Substitutions in an antibody Fv against a (2Fe-2S)-binding protein

The target is a (2Fe-2S)-binding protein from unclassified Actinomycetota, or possibly one domain of it: MAFVTVGKAEDAPPEGELARFELNGTAIAVANVGGGLHGIADACTHAQCSLSEGDLDGTHVVCACHVGTFDVLTGEVVAAPPRTPASVYAVRIEGDDLQVEM

The starting Fv, numbered sequentially along each chain: VH: DVQLQESGPSLVKPSQTLSLTCSVTGDKITSKIISWIRKFPGNRLEYMGYVAYSGDTDYNPSLKSRISITRDTSKNQYYLDLNSVTTEDTATYYCANSMIKYWGQGTLVTVSA VL: DIVLTQSPATLSVTPGNSVSLSCRASQSVERFVHWYQQKSHESPRLLIKFNHTLASGIPSRFSGSGSGTDFTLSINSVETEDFGMYFCQQQTDYHATFGGGTKLEIK

Co-folded model of the target and the binder:
């Protein structure tokens, strides 16, 4: 696995928000929790809704479609209807680049 | 910060289509679901539906036969069409972002002959 | 539809006293309840999201509690700027519904 540039550092979400990044057909929601950046697969495992269009409640992202909830640190399901964990990704800022380990 | 503003006619005749526009401006967080909510005389709020940035929609079942919510991503504008209105559709109409955190100013639409 | 029943419809209070506003759901909405304040001639303002998280800029005298079907908004030591309408909302399937509101007014 290696860190890959998916966007610019200036496009990182502000604290408490998410932003969507895409590389080679893979969409990743990047969450800013307490100043730390965390990546999670953007497609909710229940209904393929965009997690980056949802909202954060601490470390929990709430899906906009059906309130399915995941922990952005671990990808684990916190609340139904999803039953399958989401993939998570390490995120870093390197100079002017926002990078995701994949 | 995100700003939302509703625009459209303030008076619509019964049986016509009510058409409103929500214009979204502000910071870089632009890929969000836009919802429409209306407030009737007497302070009752009704959620009408949403459109996602992708174009996907979901509507309140009570309005599903009459409502269409669309968007133009090039203009950052979101549209509400409500067909076959009656005087019972008189309300203040708001647009809001997905978690209903930012609301527009609201626009009063009166349906009257 | 999930029906939210707010009580009381009107609550009269002397500033400095504390109040609790009730929101009861017709079926479990877990913690997916939000609270809004609306003053005359203003748009609704988010107070509390997900039952317990204070929205940005909201004073700590506001708090939410409860779960499942029974939810409470508490205002500790009501101030004059707090008078107005209060609404609860659930959004468990984007098919959101709102309560009928509680009017908080000066006694």
């Amino acid at each position: 696995m290696a860190f890959v540039t998916v966007g610019k550092a200036e496009d990182a979400p502000p604290e408490g928000e998410l932003a969507r990044f895409e590389l080679n057909g893979t969409a990743i929601a990047v969450a800013n929790v307490g100043g730390g950046l965390h990546g999670i697969a953007d497609a909710c495992t229940h209904a393929q809704c965009s997690l980056s269009e949802g909202d954060l409640d601490g470390t929990h992202v709430v899906c906009a479609c059906h309130v399915g909830t995941f922990d952005v640190l671990t990808g684990e399901v916190v609340a139904a209807p999803p039953r399958t964990p989401a993939s998570v990704y390490a995120v870093r800022i390197e100079g002017d680049d926002l990078q995701v380990e994949m | 910060d995100v700003q939302l503003q509703e625009s459209g006619p303030s008076l619509v005749k019964p049986s016509q289509t009510l058409s409103l526009t929500c214009s979204v401006t502000g910071d870089k967080i632009t890929s969000k679901i836009i919802s429409w909510i209306r407030k009737f005389p007497g302070n009752r709020l009704e959620y009408m539906g949403y459109v996602a940035y992708s174009g996907d929609t979901d509507y309140n079942p009570s309005l599903k036969s009459r409502i269409s919510i669309t968007r133009d991503t090039s203009k950052n504008q979101y549209y509400l069409d409500l067909n076959s209105v009656t005087t019972e559709d008189t309300a203040t109409y708001y647009c809001a972002n997905s978690m209903i955190k930012y609301w527009g100013q609201g626009t009063l639409v009166t349906v009257s002959a | 539809d999930i029906v939210l029943t707010q009580s009381p419809a009107t609550l009269s209070v002397t500033p400095g006293n504390s109040v609790s506003l009730s929101c009861r759901a017709s079926q479990s909405v877990e913690r997916f309840v939000h609270w809004y304040q609306q003053k005359s001639h203003e748009s609704p303002r988010l107070l509390i999201k997900f039952n317990h998280t204070l929205a940005s800029g909201i004073p700590s005298r506001f708090s939410g509690s409860g779960s499942g079907t029974d939810f409470t908004l508490s205002i500790n030591s009501v101030e004059t700027e707090d008078f107005g309408m209060y609404f609860c909302q659930q959004q468990t399937d984007y098919h959101a519904t709102f309560g009928g509101g509680t009017k908080l007014e000066i006694k």

Every structure and binding effect described here is predicted by computation, not measured.

Step 1. The starting design is the first reference. The substitution A52E changes a heavy CDR-H2 alanine that only grazes target E53. It is predicted to impair binding severely. The variant cannot be placed reliably, so its contacts are unknown, but a new carboxylate beside target E53 would plausibly be repelled.

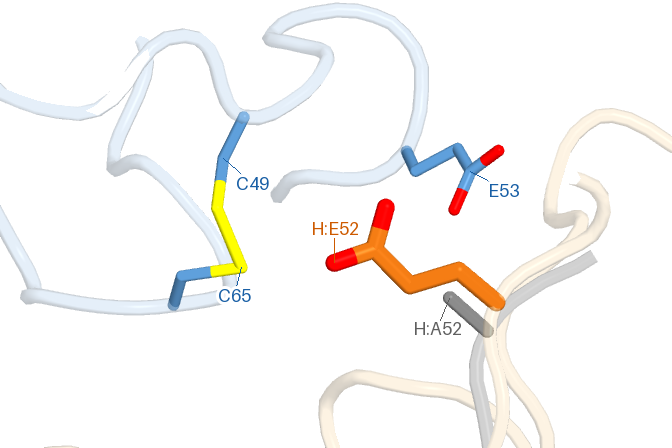
Heavy A52E near target C49, E53 and C65, with the old side chain gray, the new one orange and target residues blue. The close-ups each come from a single predicted structure, whose polar contacts are dashed; some don't hold up in repeat predictions, and the text doesn't count them.

Step 2. Light F50, in CDR-L2, lies against target D55, D57 and V62. With F50R, the design is expected to be a much weaker binder. No dependable pose emerges. Although arginine could complement the aspartates, the flat, nonpolar ring probably matters more here than added charge.

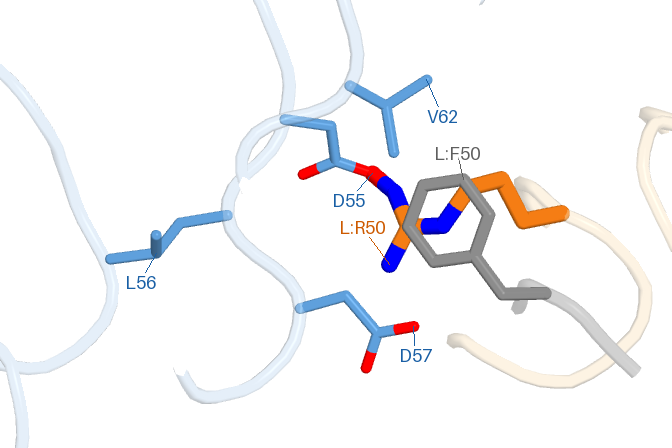
Light F50R with target D55, L56, D57 and V62.

Step 3. Heavy I33N, at a CDR-H1 residue resting on target E53, is combined with light F50K, at the ring covering target D55, D57 and V62. The pair is predicted to be highly damaging. The binding geometry is uncertain, and neither substitution can be blamed alone, though the result resembles the previous exchange of that ring for a cation.

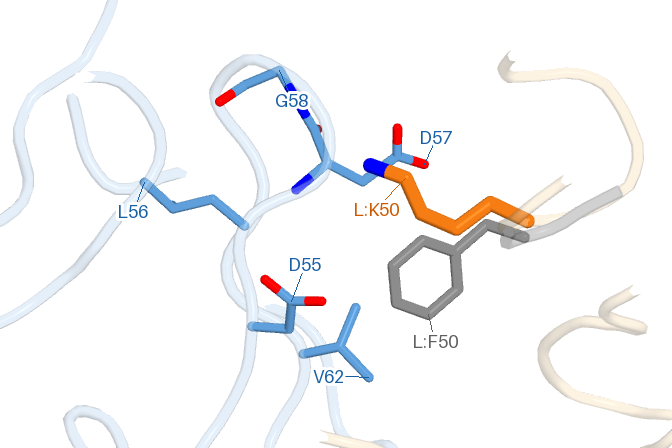
Light F50K, laid onto the earlier design's pose, with target D55, L56, D57, G58 and V62.

Step 4. Light D93F replaces a CDR-L3 aspartate in marginal contact with target C65 and H66. It is predicted to be tolerated, with no clear gain, and is not kept. The phenylalanine merely brushes target H66 and P81, while heavy K28 loses its salt bridge to target D11. The ring seems too peripheral to bury useful surface.

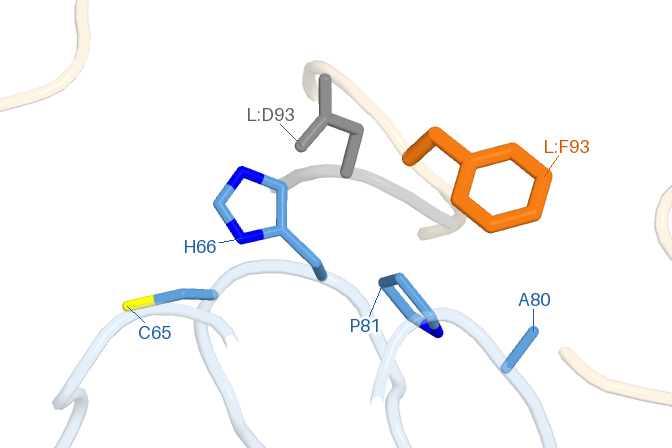
Light D93F with target C65, H66, A80 and P81.

Step 5. Heavy I33, which leans on target E53, undergoes the substitution I33S. This is predicted to improve binding, and the variant becomes the reference. Serine hydrogen-bonds to target E53 through both its backbone and its side chain, and heavy Y102 gains a hydrogen bond to target E17. A small hydroxyl-bearing residue likely suits the carboxylate better than a branched hydrocarbon does.

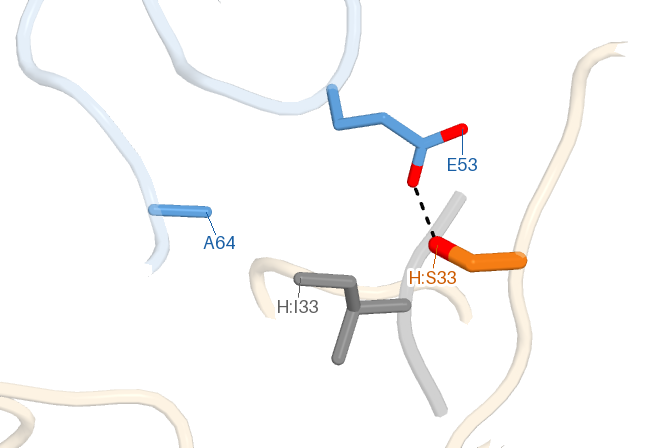
Heavy I33S with target E53 and A64.

Step 6. Light K49H alters a framework lysine that lies along target D55, forms a salt bridge with it and hydrogen-bonds to the backbone of target L56. A far weaker binder is expected. There is no trustworthy pose to inspect, but histidine, shorter and mostly neutral, is unlikely to reproduce those interactions.

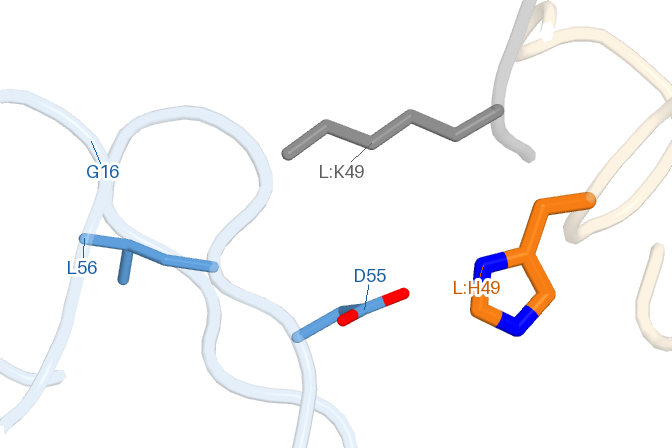
Light K49H with target G16, D55 and L56.

Step 7. In CDR-L1, light R31 forms a salt bridge with target D57. The substitution R31T is predicted to impair binding greatly. The model does not settle on an arrangement for the complex. Threonine has neither the charge nor the reach of arginine, which suggests that this ion pair is an important anchor.

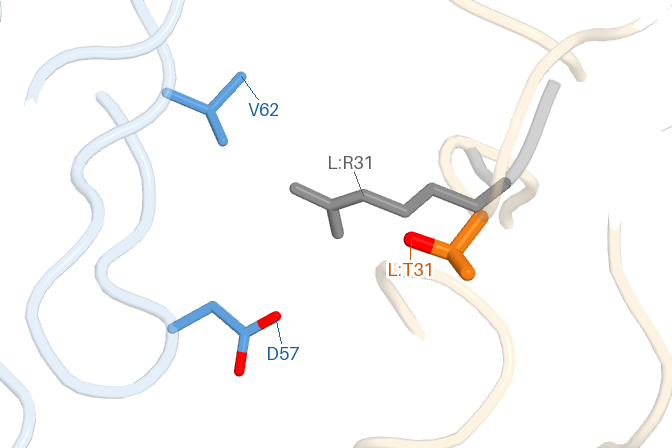
Light R31T with target D57 and V62.

Step 8. Heavy Y53E changes a CDR-H2 tyrosine that sits against target R20 and S50. It is predicted to be damaging, and the reference stands. The glutamate keeps contact with target R20 and forms a salt bridge to it, but also comes close to target D42 and E53. Repulsion from those acids, along with the loss of the ring, probably outweighs the new ion pair.

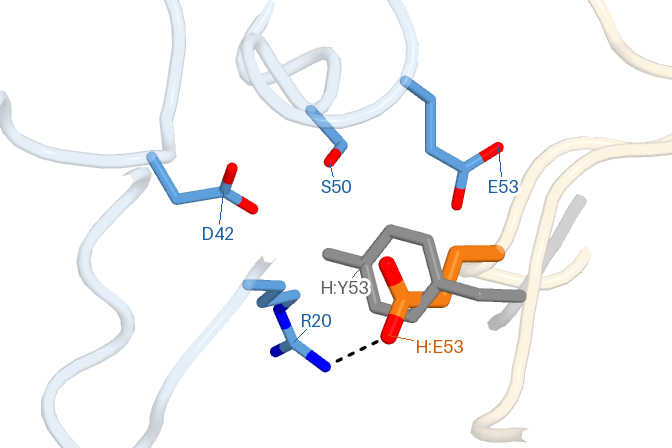
Heavy Y53E with target R20, D42, S50 and E53.

Step 9. Heavy S31, in CDR-H1, touches target R20, and light F50 covers target D55, D57 and V62. With S31M and F50Y together, the design is expected to be a weaker binder, and both are dropped. Methionine finds no lasting contact, whereas tyrosine preserves the ring's contacts and adds a hydrogen bond to target D55. Either the lost contact with R20 or the cost of burying a hydroxyl could be responsible.

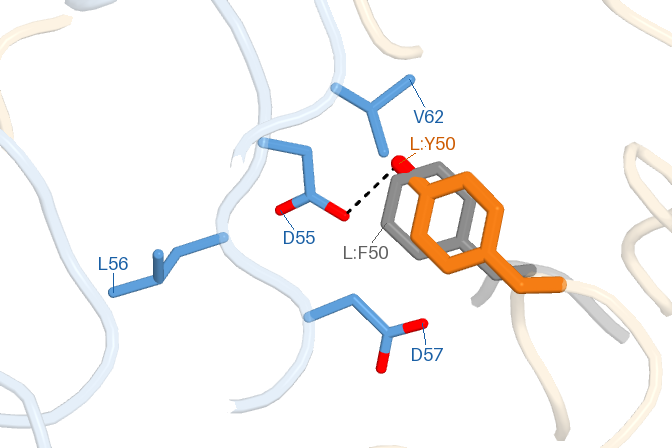
Light F50Y with target D55, L56, D57 and V62.

Step 10. Heavy S31F, at the serine beside target R20, is paired with light A96R, at a CDR-L3 alanine with no persistent target contact. The combination is predicted to be advantageous, and both enter the reference. Phenylalanine lies against target R20, and arginine hydrogen-bonds to the backbone of target A64. Heavy K32 gains a salt bridge to target E53, and light Q91 meets target V67. Meanwhile, heavy S33 loses its side-chain bond to target E53, heavy Y53 leaves target R20, and light Y94 leaves target A64. A broader surface against R20 and a longer reach to A64 may both help, but their shares cannot be separated.

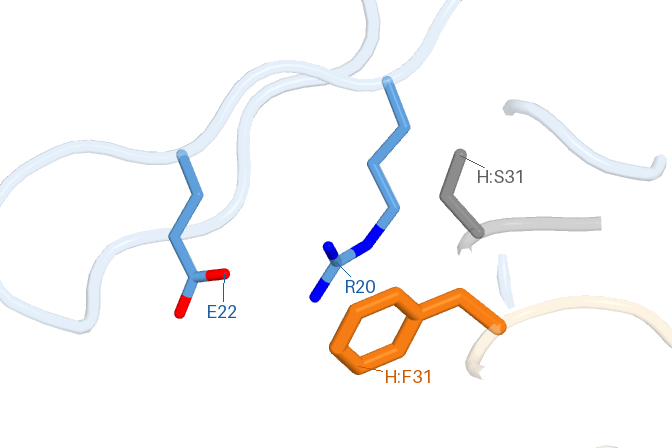
Heavy S31F with target R20 and E22.

Step 11. Heavy Y102, in CDR-H3, now makes only glancing contact with target E17. Y102S is predicted to impair binding and is set aside. Serine has no stable contact with the target, and light K49 loses its hydrogen bond to the target L56 backbone. The tyrosine may support neighbouring residues, since its own slight contact hardly explains the effect.

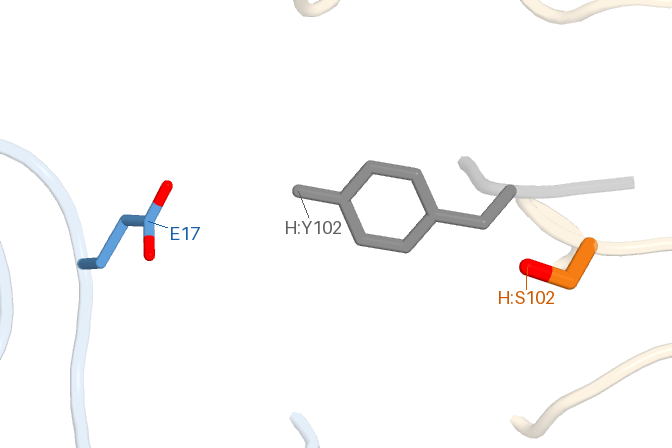
Heavy Y102S with target E17.

Step 12. Heavy F31N replaces the ring lying against target R20. The result is expected to be a weaker binder than the reference, so phenylalanine stays. Asparagine still touches target R20, and heavy Y53 picks up target Q48 and C49. The contacts alone do not account for the decline, but an aromatic face may offer arginine a cation–π interaction that a small amide cannot.

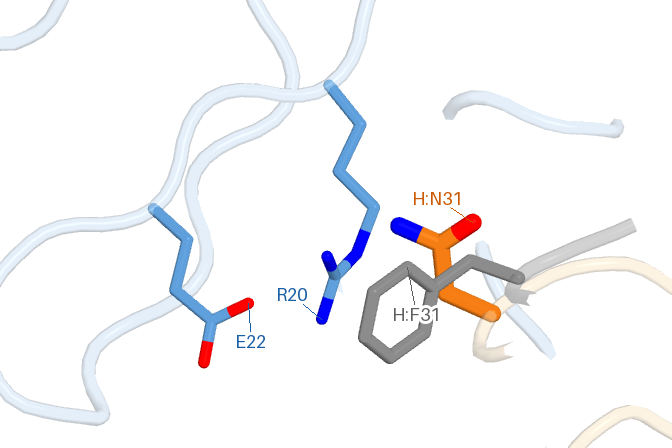
Heavy F31N with target R20 and E22.

Step 13. In CDR-H3, heavy K101 forms a salt bridge with target D55. The substitution K101R is predicted to be damaging and is not adopted. Arginine retains the bridge and lies against D55, but heavy S98 loses both hydrogen bonds to target E53, and light K49 loses its bond to target L56. The bulkier cation may disturb its neighbours.

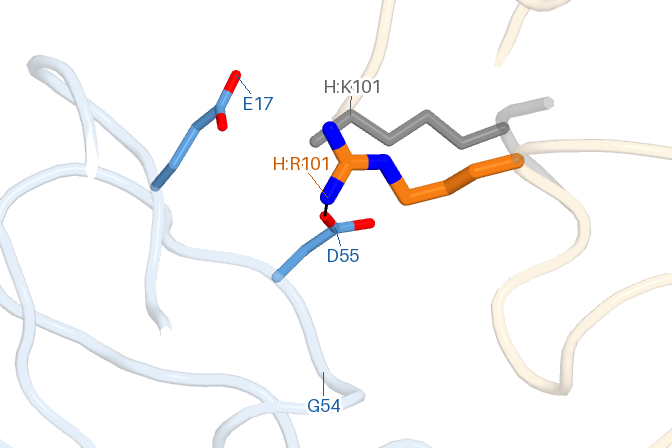
Heavy K101R with target E17, G54 and D55.

Step 14. Light F32I changes a CDR-L1 ring spanning target V62 and V67, and light H52N changes a CDR-L2 residue that skims target D57. Together they are predicted to impair binding, leaving the reference unchanged. Isoleucine reaches only V67, and asparagine makes no lasting contact. Heavy S33 regains its bond to target E53 and heavy Y53 meets target C49, but the links from heavy K32 to target E53, light K49 to target L56 and light T53 to target D57 disappear. Poorer coverage of the valines is a plausible cause, though neither substitution is tested alone.

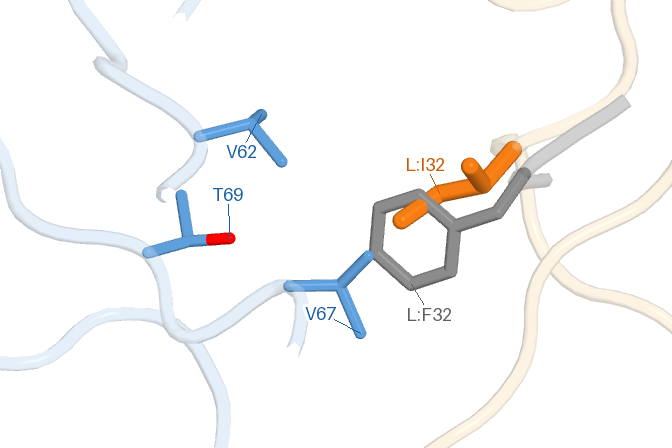
Light F32I with target V62, V67 and T69.

Step 15. Heavy K32D replaces a lysine that rests on target E53 and forms a salt bridge with it, while heavy Y53V replaces the tyrosine touching target S50. This design is expected to be a much weaker binder and is discarded. The pose shifts, leaving the aspartate just grazing target Q48 and the valine without a stable partner. Heavy S33 and S98 lose their hydrogen bonds to target E53. New contacts, including a salt bridge from light R31 to target D55, apparently do not compensate. Charge reversal near E53 and loss of the ring may both contribute.

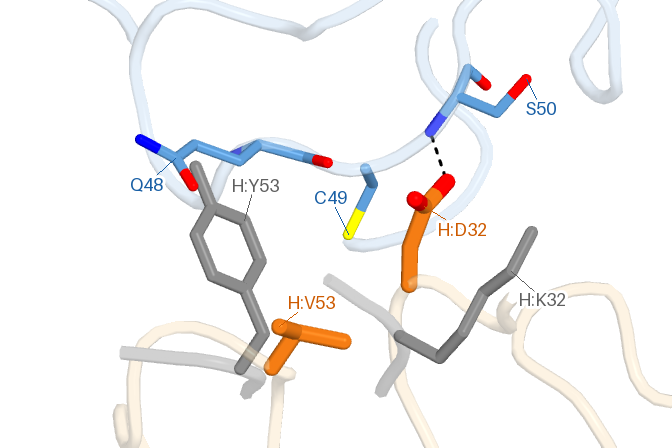
Heavy K32D and Y53V with target Q48, C49 and S50, the old binder laid onto the new pose.

Step 16. Heavy S98, in CDR-H3, hydrogen-bonds to both the backbone and the side chain of target E53. With S98L, the design is expected to be a stronger binder, and it becomes the reference. Leucine settles against target A64. Heavy S33 recovers its side-chain bond to target E53, while heavy K32 gives up its salt bridge there. Nonpolar burial seems worth more than the serine's hydrogen bonds, perhaps because heavy S33 can satisfy the glutamate instead.

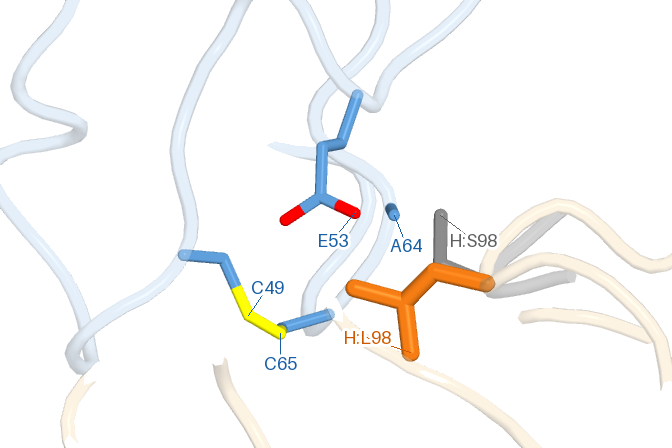
Heavy S98L with target C49, E53, A64 and C65.

Step 17. Light H52 has no sustained contact with the target in the current reference. H52K is predicted to leave binding essentially unchanged and is not retained. Lysine also stays clear of the target, probably too distant for its charge to count.

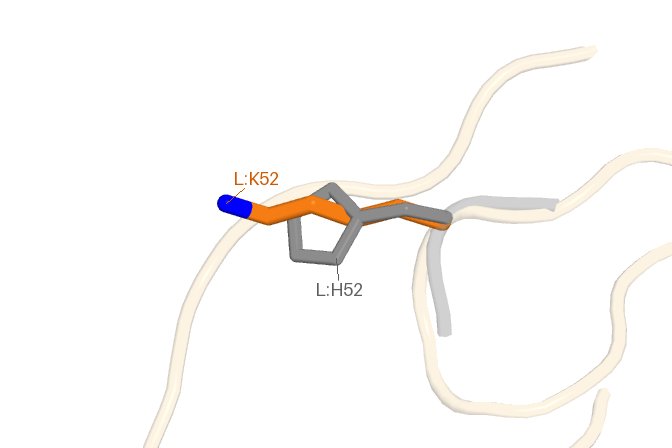
Light H52K, with no target residue close enough to be drawn.

The best design is the reference from step 16, carrying heavy S31F, I33S and S98L and light A96R. It is expected to be a much stronger binder than the starting Fv, and its interface is modelled with confidence.

Its sequence: VH: DVQLQESGPSLVKPSQTLSLTCSVTGDKITFKSISWIRKFPGNRLEYMGYVAYSGDTDYNPSLKSRISITRDTSKNQYYLDLNSVTTEDTATYYCANLMIKYWGQGTLVTVSA VL: DIVLTQSPATLSVTPGNSVSLSCRASQSVERFVHWYQQKSHESPRLLIKFNHTLASGIPSRFSGSGSGTDFTLSINSVETEDFGMYFCQQQTDYHRTFGGGTKLEIK

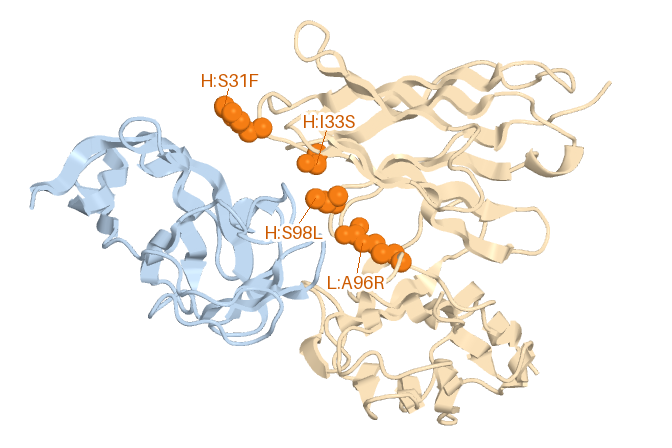
The whole final complex, with the target pale blue, the binder pale orange and side chains that differ from the start as orange spheres.

Against this target, the predictions favor a binder that surrounds D55 and D57 with specific cations. Light K49 and heavy K101 pair with D55, and light R31 pairs with D57, which also accepts a hydrogen bond from light T53. Shape appears to matter alongside charge, since even arginine is disfavored at heavy 101. Beside these ion pairs, the predictions favor phenylalanines, with light F50 over the aspartates and target V62, and light F32 across target V62 and V67.

Around target A64, the favored design supplies nonpolar side chains at heavy L98 and M99, while light Q91 and R96 hydrogen-bond to the A64 backbone and heavy Y50 covers target C65. Target E53 is best served by a small hydrogen-bond donor at heavy 33, and target R20 by an aromatic ring at heavy 31. Tyrosines are preferred at heavy 53 and 102, despite their limited direct contacts.

The predictions argue against acids near target E53 or D42, a cation in place of light F50, and shorter, uncharged residues at light 31 or 49. The substitutions tried at the margins, light D93F and H52K, bring no predicted benefit.